# Fitting a nanobody to ribosomal protein eS6

The surface this nanobody covers on Halogranum small ribosomal subunit protein eS6 is made of a strand, short helical stretches and neighboring loops. Acidic side chains lie among nonpolar ones and exposed backbone.

Target sequence: MADFKVVVADPDSGNTYQVDVDGQDANRFLGRSIGEEVDGAAVGLDEFTLELTGGSDKAGRPMRKDIAGPNLKEVLLEGGVGYEPSRDGERKRITVRGREVSEETVQINVKALGDGDVATALGEGDAEDEGEDADE

Starting nanobody: EVQLVESGGGLVQAGGSLRLSCAASGFTFSTLIMYWYRQAPGKEREWVAAIRAGGRTDYADSVKGRFTISRDNSKNTVYLQMNSLKPEDTAVYYCNVLARTPSGSYRRYWGQGTQVTVSS

Co-folded model of the target and the binder:
């Protein structure tokens, strides 16, 4: 059963919120890739759509949009200025995770797309909405 | 820690009524939005109704005018009055809340659900 930490960025406020998801909510993320959208209902943000922007796996390896699928891949990083021995062939190999969310994923980074305020949708601002006398 | 316990489900004929209850504990009930969802066999859970801390309510189009959500903050209980029930209302009904964990993250908490069966 998948269990993710979903980090929701609100681009309008600049704040981020961490939502722990499991069960059917987590299943909505399986198989989705960086750049794709998931219904915000998966994290309790029904008014929003979430765009996947990144993530990491159990070992902290980052997901990369340019690598298809959910599997590990060694990628070559080109050296910067100061590489002494060879010109084009000298690169550093690192292991990264592909762009697709899997059960190996632990953290999923998303941004909230929608017209509402994310903090209000999470219940942080509801007291101001309750100016009515509802208990009569 | 957070607990939600639904009750009040059962078998009812079409056109009938049921009142569901959800007893809540382990969080500050009076400040949070409480929700009802339902899940019919073979379908995804769907939102039914919400009630905000101040009592403002919202409903899915399919239940507007037939269902009423309410809350009693003194009893930490949210209710769903379901009138004019139809066979398509047959589902397991869940209450839920999105609440902050001790670590500061948010989590959706669900009850175990209560079965509503509407016979024709």
């Amino acid at each position: 059963m998948a269990d993710f930490k979903v980090v929701v960025a609100d681009p309008d406020s600049g704040n981020t919120y961490q939502v722990d998801v499991d069960g059917q909510d987590a299943n909505r993320f399986l198989g989705r890739s960086i750049g794709e959208e998931v219904d915000g209902a998966a994290v309790g943000l029904d008014e929003f759509t979430l765009e996947l922007t990144g993530g990491s796996d159990k070992a902290g390896r980052p997901m990369r949009k340019d690598i298809a699928g959910p599997n590990l891949k060694e990628v070559l990083l080109e050296g910067g200025v100061g590489y002494e021995p060879s010109r084009d062939g000298e690169r550093k190999r690192i292991t990264v995770r592909g762009r697709e969310v899997s059960e190996e994923t632990v953290q999923i980074n998303v941004k909230a797309l929608g017209d509402g305020d994310v903090a209000t949708a999470l219940g942080e601002g509801d007291a101001e909405d309750e100016g009515e006398d509802a208990d009569e | 820690e957070v607990q939600l316990v639904e009750s009040g489900g059962g078998l009812v004929q079409a056109g009938g009524s049921l009142r569901l209850s959800c007893a809540a504990s382990g969080f500050t009930f009076s400040t949070l939005i409480m929700y009802w969802y339902r899940q019919a066999p073979g379908k995804e859970r769907e939102w039914v109704a919400a009630i905000r801390a101040g009592g403002r309510t919202d409903y899915a189009d399919s239940v507007k005018g037939r269902f009423t959500i309410s809350r009693d903050n003194s009893k930490n209980t949210v209710y769903l009055q379901m009138n004019s029930l139809k066979p398509e209302d047959t589902a397991v009904y869940y209450c839920n809340v999105l609440a902050r964990t001790p670590s500061g993250s948010y989590r959706r908490y669900w009850g175990q659900g209560t079965q509503v069966t509407v016979s024709s």

All structures here, and all verdicts on whether a swap strengthens, weakens or maintains binding, are computed rather than measured. Numbering runs sequentially along each chain, not by an antibody scheme. Residues belong to the binder unless marked as the target's.

In the starting model, CDR3 lies along the target strand, with Tyr106 pairing backbone to backbone with target Gln18 and Asp20. Framework Tyr37 and Arg45 hydrogen-bond to target Asp46 and Gln24, respectively.

## CDR2 and its neighboring loops

Problem. What does Asp58→Lys in CDR2 do to the starting design?

Solution. The swap is computed to be favorable and is carried forward. Asp58 has no steady target contact, whereas lysine forms a salt bridge with target Glu47. A longer, positive side chain probably suits this acidic loop better than a short, negative one.

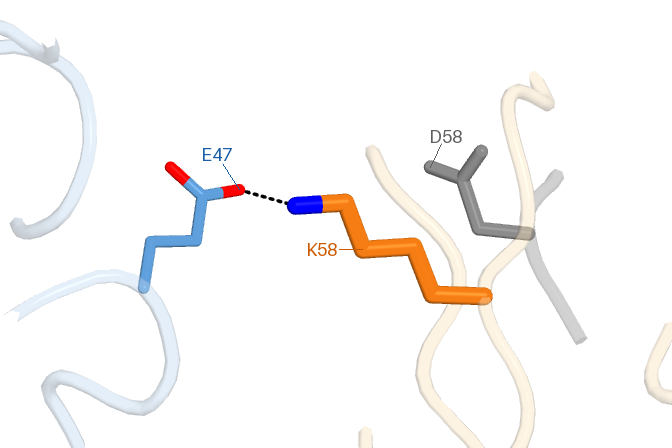
Asp58→Lys beside target Glu47, with the old side chain gray, the new one orange and the target residue blue. Throughout, dashed lines are the polar contacts of just the one model drawn; only those that persist from model to model count as bonds in the text.

Problem. Does Arg52→Tyr, also in CDR2, change the best design so far?

Solution. Predicted binding stays about the same, so Arg52 remains. Arginine only grazes target Glu47 and Thr120. Tyrosine hydrogen-bonds to target Glu47 and rests against target Asp129, while Tyr37 gains packing against target Asp46. These contacts may merely offset the lost positive charge.

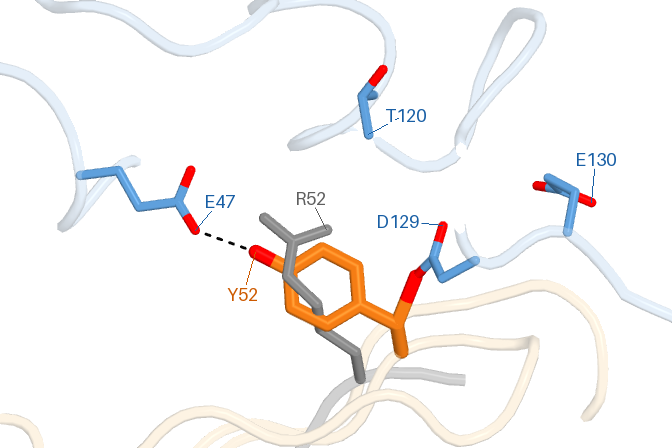
Arg52→Tyr with target Glu47, Thr120, Asp129 and Glu130.

Problem. What if Arg52→Tyr comes with Arg100→Asn and Arg107→Lys in CDR3?

Solution. This design is computed to be strongly unfavorable. It cannot be placed reliably on the target, so its contacts are unknown. Beforehand, Arg100 forms a salt bridge with target Glu124, and Arg107 with target Asp20 and Asp22. Since Tyr52 alone is neutral, suspicion falls on the CDR3 swaps.

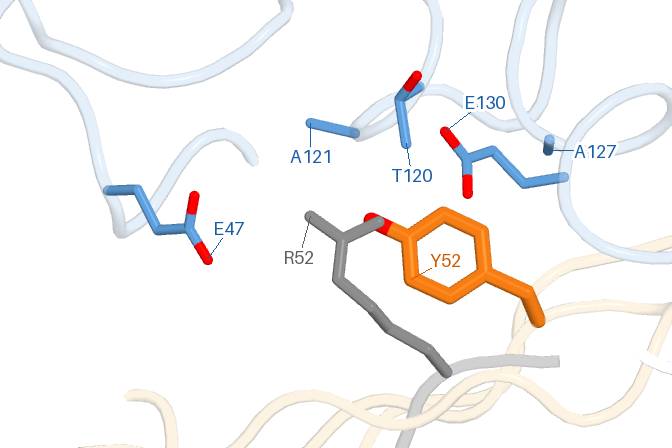
Arg52→Tyr with target Glu47, Thr120, Ala121, Ala127 and Glu130.

Problem. How do Ile33→Val in CDR1, Lys58→Asp in CDR2 and Ser105→Pro in CDR3 fare together?

Solution. They are computed to be very unfavorable, leaving no dependable model of the complex. Ile33 had packed against target Ala121, and Ser105 had touched target Gln18 and hydrogen-bonded to target Asp20. Asp58 undoes the earlier gain, and proline, lacking both a hydroxyl and a backbone NH, may disturb the strand pairing.

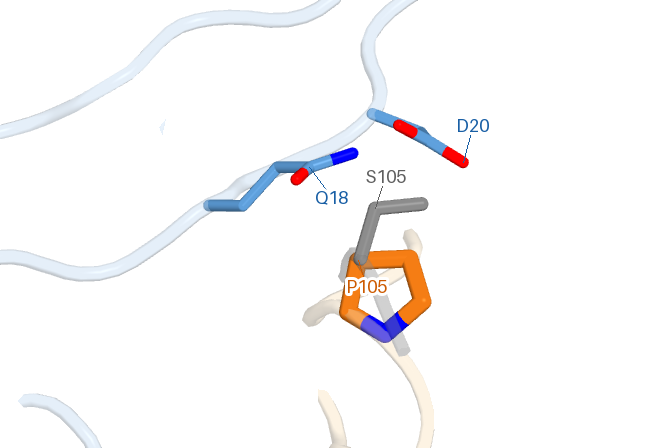
Ser105→Pro with target Gln18 and Asp20.

## CDR3 along the target strand

Problem. What follows from combining Arg52→Tyr with Leu98→Val and Tyr106→Phe in CDR3?

Solution. The combination is computed to be strongly favorable and becomes the best design so far. Leu98 had leaned on target Leu122, while Val98 sits against target Gly44. Phe106 gives up the hydrogen bond to target Glu124 but keeps the backbone pairing and the packing against target Tyr17, Val19, Leu122 and Glu124.

The binder also shifts. Tyr52 lies against target Glu47, Arg56 takes over the salt bridge to that residue from Lys58, and framework Glu44 meets target Gln24. The smaller CDR3 side chains may allow a better seating, although neither swap is tested alone.

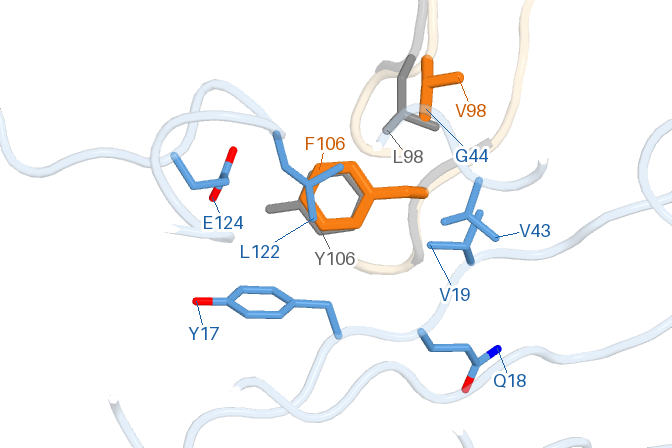
Tyr106→Phe and Leu98→Val with target Tyr17, Val19, Gly44, Leu122 and Glu124.

Problem. How does this design respond to Thr31→Ser in CDR1 with Arg107→Trp and Arg108→Lys in CDR3?

Solution. The result is computed to be unfavorable. Ser31, like threonine, only brushes target Thr120 and Gly123. Lys108 preserves arginine's salt bridge to target Asp25 and its hydrogen bond to the backbone of target Ala41. Trp107 spreads over target Asp20, Val21 and Asp22 but loses the salt bridge to the last. Its bulk or the shorter reach of Lys108 could be responsible.

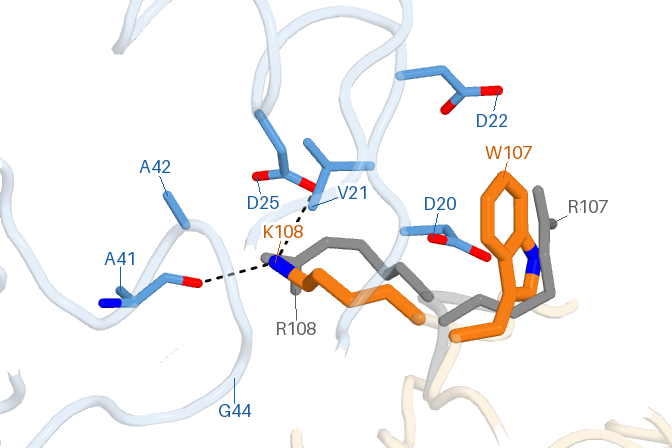
Arg108→Lys and Arg107→Trp with target Asp20, Val21, Asp22, Asp25 and Ala41.

Problem. What comes of Val98→Ile, Arg100→Asn and Phe106→Trp, all in CDR3?

Solution. Together they are computed to be highly unfavorable. Ile98 reaches target Val43 as well as Gly44, and Trp106 keeps the backbone pairing but leaves target Tyr17. Asn100 loses the salt bridge to target Glu124. At target Glu47, Lys58 regains its bridge while Tyr52 loses its packing. Lost charge and crowding are both plausible causes.

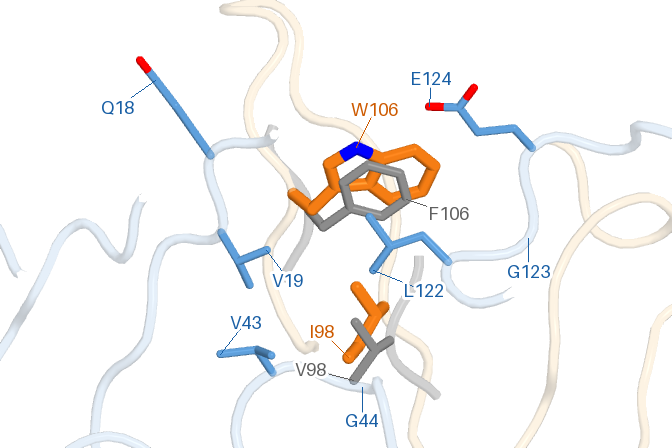
Phe106→Trp and Val98→Ile with target Val19, Val43, Gly44, Leu122 and Glu124.

## Around target Gly44

Problem. What is the effect of Leu32→Asn in CDR1 alongside Lys58→Asp and Val98→Leu?

Solution. The effect is computed to be strongly unfavorable, with no trustworthy placement of the binder. Previously, Leu32 only skims target Leu122 and Gly123, and Lys58 skims target Asp46. Aspartate may be repelled by that acidic loop, and leucine may alter the fit valine has at target Gly44.

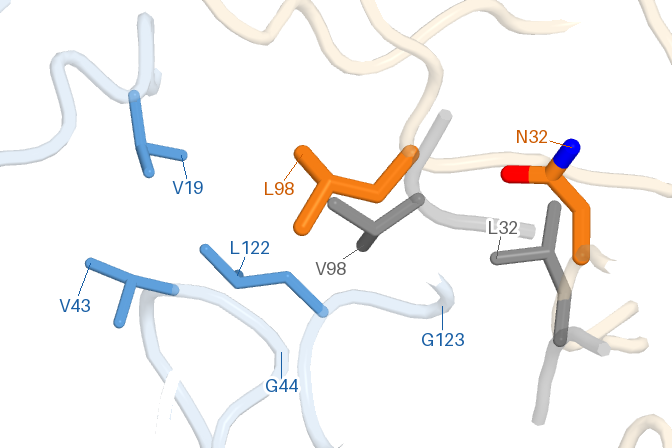
Val98→Leu and Leu32→Asn with target Val19, Val43, Gly44, Leu122 and Gly123.

Problem. And if Val98→Leu is joined by Ser105→Pro and Arg108→Gln?

Solution. This too is computed to be very unfavorable, and the binding arrangement is uncertain. Neutral glutamine cannot reproduce the salt bridge from Arg108 to target Asp25, nor proline the hydrogen bond from Ser105 to target Asp20. Either loss could contribute.

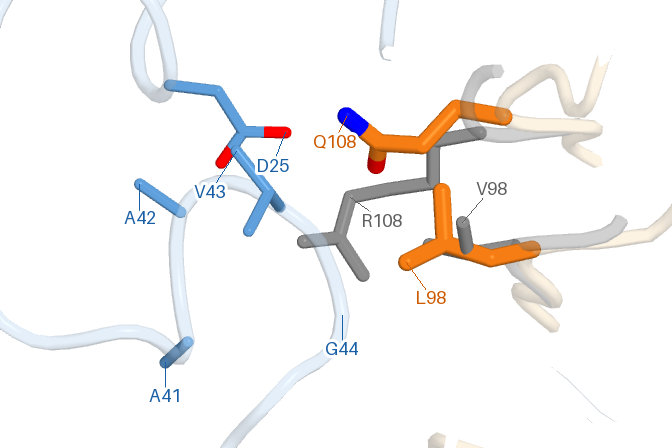
Arg108→Gln and Val98→Leu laid onto the earlier design's pose, with target Asp25, Ala41, Val43 and Gly44.

Problem. How do the aromatic swaps Tyr52→Phe, Val98→Tyr and Ser105→Tyr perform?

Solution. They are computed to be unfavorable by a wide margin, and no reliable complex emerges. The original residues rest against target Glu47, Gly44 and Gln18, respectively. Large rings may not fit where valine and serine sit, though there are no new contacts to confirm this.

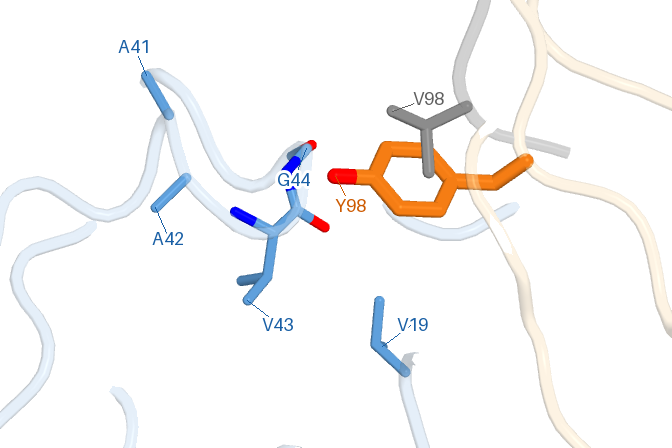
Val98→Tyr with target Val19, Ala41, Ala42, Val43 and Gly44.

## Beside target Gln18 and Asp20

Problem. What happens with Lys58→Leu, Ser105→Arg and Phe106→Tyr?

Solution. The design is computed to be strongly unfavorable. Arg105 forms a salt bridge with target Asp20 but comes close to the like charge of target Lys5. Tyr106 restores the hydrogen bond to target Glu124, and Leu58 hardly reaches target Glu47. The binder shifts, and Arg45 loses its backbone hydrogen bond to target Gln24. Repulsion and displacement may outweigh the added bonds.

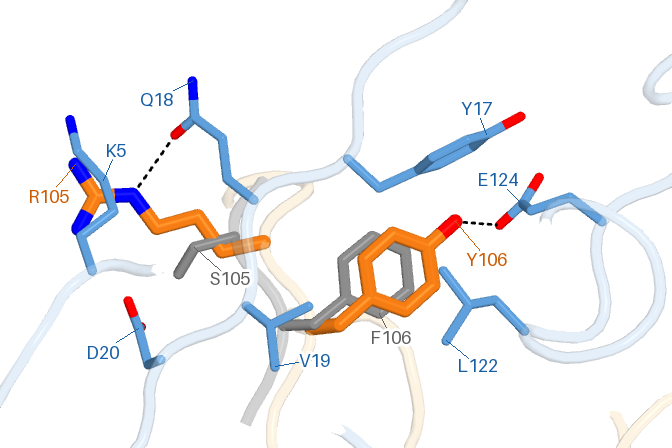
Phe106→Tyr and Ser105→Arg with target Lys5, Gln18, Asp20 and Glu124.

Problem. How does Phe106→Tyr fare with Ser105→Lys and, in CDR2, Ala53→Arg?

Solution. Again the outcome is computed to be highly unfavorable. Unlike alanine, Arg53 engages the target, bonding to the backbone of its Glu124 and touching its Gly125. Lys105 and Lys58 form salt bridges with target Asp20 and Glu47, respectively, and Tyr106 hydrogen-bonds to target Glu124. These added contacts do not explain the loss.

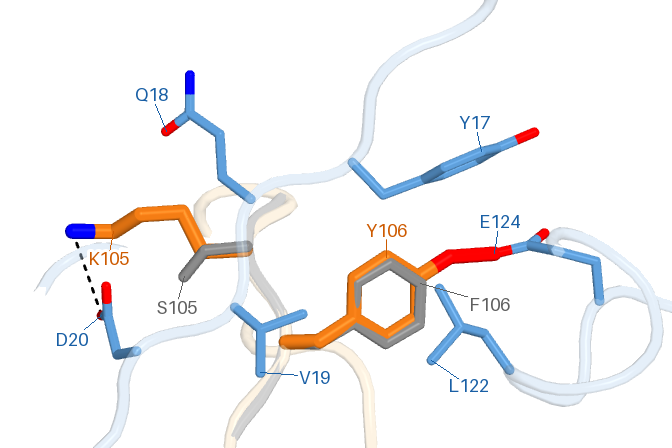
Phe106→Tyr and Ser105→Lys with target Gln18, Val19, Asp20, Leu122 and Glu124.

## CDR1 and the CDR3 arginines

Problem. What do Leu32→Lys, Arg100→Asn and Arg107→His do together?

Solution. They are computed to be very unfavorable, and the binder's position is unresolved. Asparagine and mostly neutral histidine are unlikely to sustain the salt bridges to target Glu124 and Asp22. Lysine also introduces charge where leucine grazed the nonpolar target Leu122. Their separate costs are unknown.

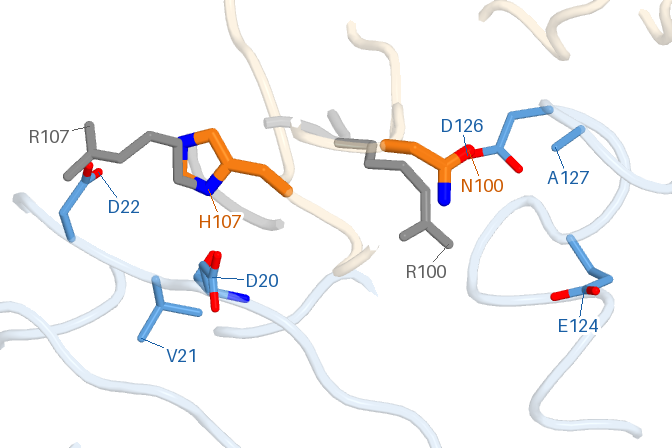
Arg107→His and Arg100→Asn with target Asp20, Asp22, Glu124 and Asp126.

Problem. What about Leu32→Gln and Tyr35→Phe in CDR1, with Arg107→Met?

Solution. This set is computed to be favorable, and all three swaps are carried forward. Gln32 turns a glancing contact into a hydrogen bond with the backbone of target Leu122. Phe35 trades a hydrogen bond to target Asp46 for packing against target Gly44. Met107 gives up the salt bridge to target Asp22 and only brushes target Asp20, while Phe106 leaves target Tyr17. The CDR1 contacts may outweigh these losses, but no swap is isolated.

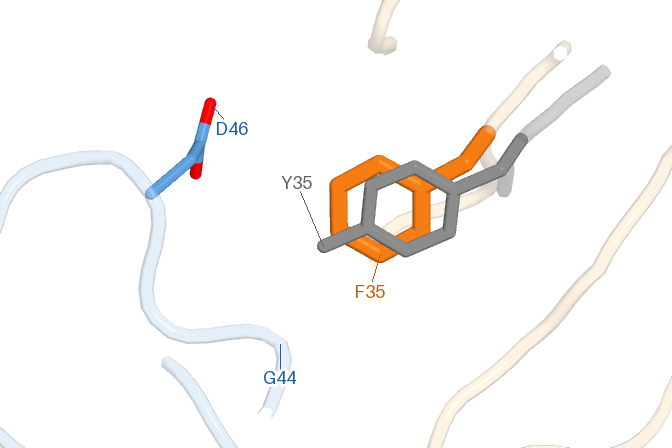
Tyr35→Phe with target Gly44 and Asp46.

## The patch at target Val19 and Leu122

Problem. How does the best design so far take Arg56→Asn in CDR2 with Val98→Tyr and Phe106→Gln?

Solution. The swaps are computed to be strongly unfavorable and yield no credible bound arrangement. Asn56 lacks the charge that paired arginine with target Glu47, and Tyr98 may crowd target Gly44. Polar glutamine is probably a poor substitute for the ring covering target Val19 and Leu122.

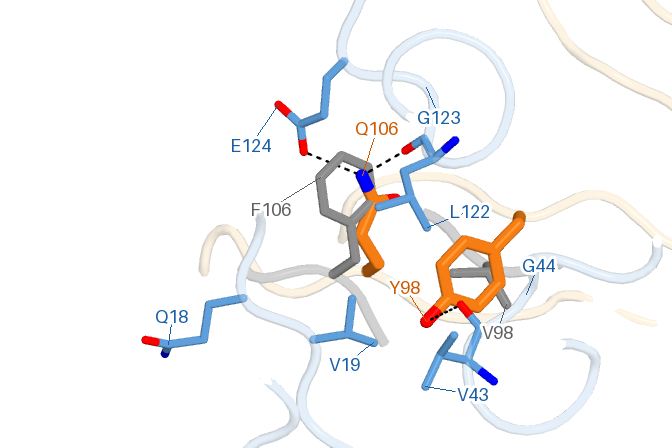
Phe106→Gln and Val98→Tyr with target Val19, Val43, Gly44, Leu122 and Glu124.

Problem. What results from the CDR3 swaps Val98→Leu, Pro102→Ala and Phe106→Ile?

Solution. The change is computed to be highly unfavorable. Ile106 keeps phenylalanine's partners, Leu98 touches target Leu122 as well as Gly44, and position 102 has no steady contact either way. Elsewhere, Thr31, Gln32 and Glu44 lose their respective contacts with target Gly123, Leu122 and Gln24. Reshaping the center may loosen the edges.

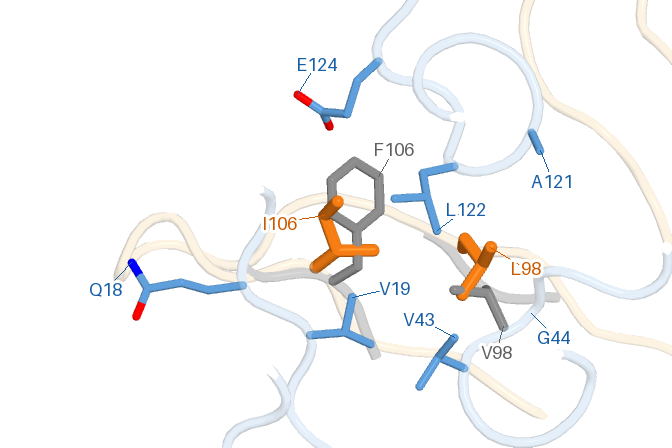
Phe106→Ile and Val98→Leu with target Val19, Gly44, Leu122 and Glu124.

## The whole interface

The best design overall carries Leu32→Gln, Tyr35→Phe, Arg52→Tyr, Asp58→Lys, Leu98→Val, Tyr106→Phe and Arg107→Met. Relative to the start, this combination is computed to be strongly favorable, and its interface is predicted with confidence.

Final nanobody: EVQLVESGGGLVQAGGSLRLSCAASGFTFSTQIMFWYRQAPGKEREWVAAIYAGGRTKYADSVKGRFTISRDNSKNTVYLQMNSLKPEDTAVYYCNVVARTPSGSFMRYWGQGTQVTVSS

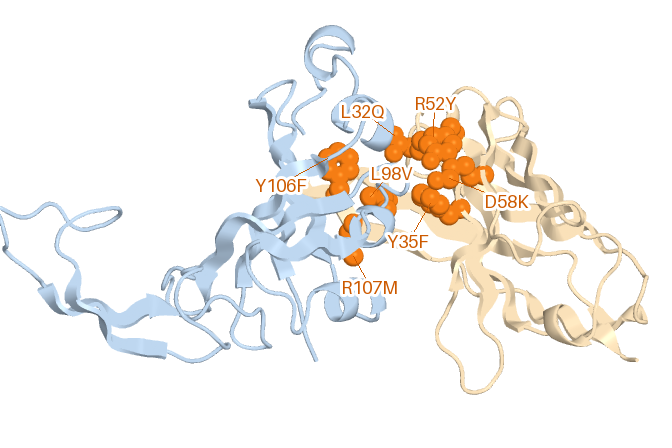
The final complex, with the target pale blue, the binder pale orange and the side chains that differ from the start as orange spheres.

At the center, the predictions favor backbone pairing with the target strand and closely fitted nonpolar side chains. Phe106 covers target Val19 and Leu122, compact Val98 and Phe35 meet target Gly44, and small, polar Ser105 bonds to target Asp20.

Around this center, they favor positive side chains facing acids: Arg56, Lys58, Arg100 and Arg108 pair with target Glu47, Asp46, Glu124 and Asp25, respectively. Gln32 and Tyr52 add hydrogen bonds, while position 107 can do without its salt bridge.

The predictions disfavor designs with aspartate at 58, asparagine at 100, residues larger than valine at 98, proline or bulky residues at 105, or replacements for Phe106. Most of this evidence comes from combined swaps, so each preference is tentative, but it suggests that preserving the central fit matters more than adding contacts.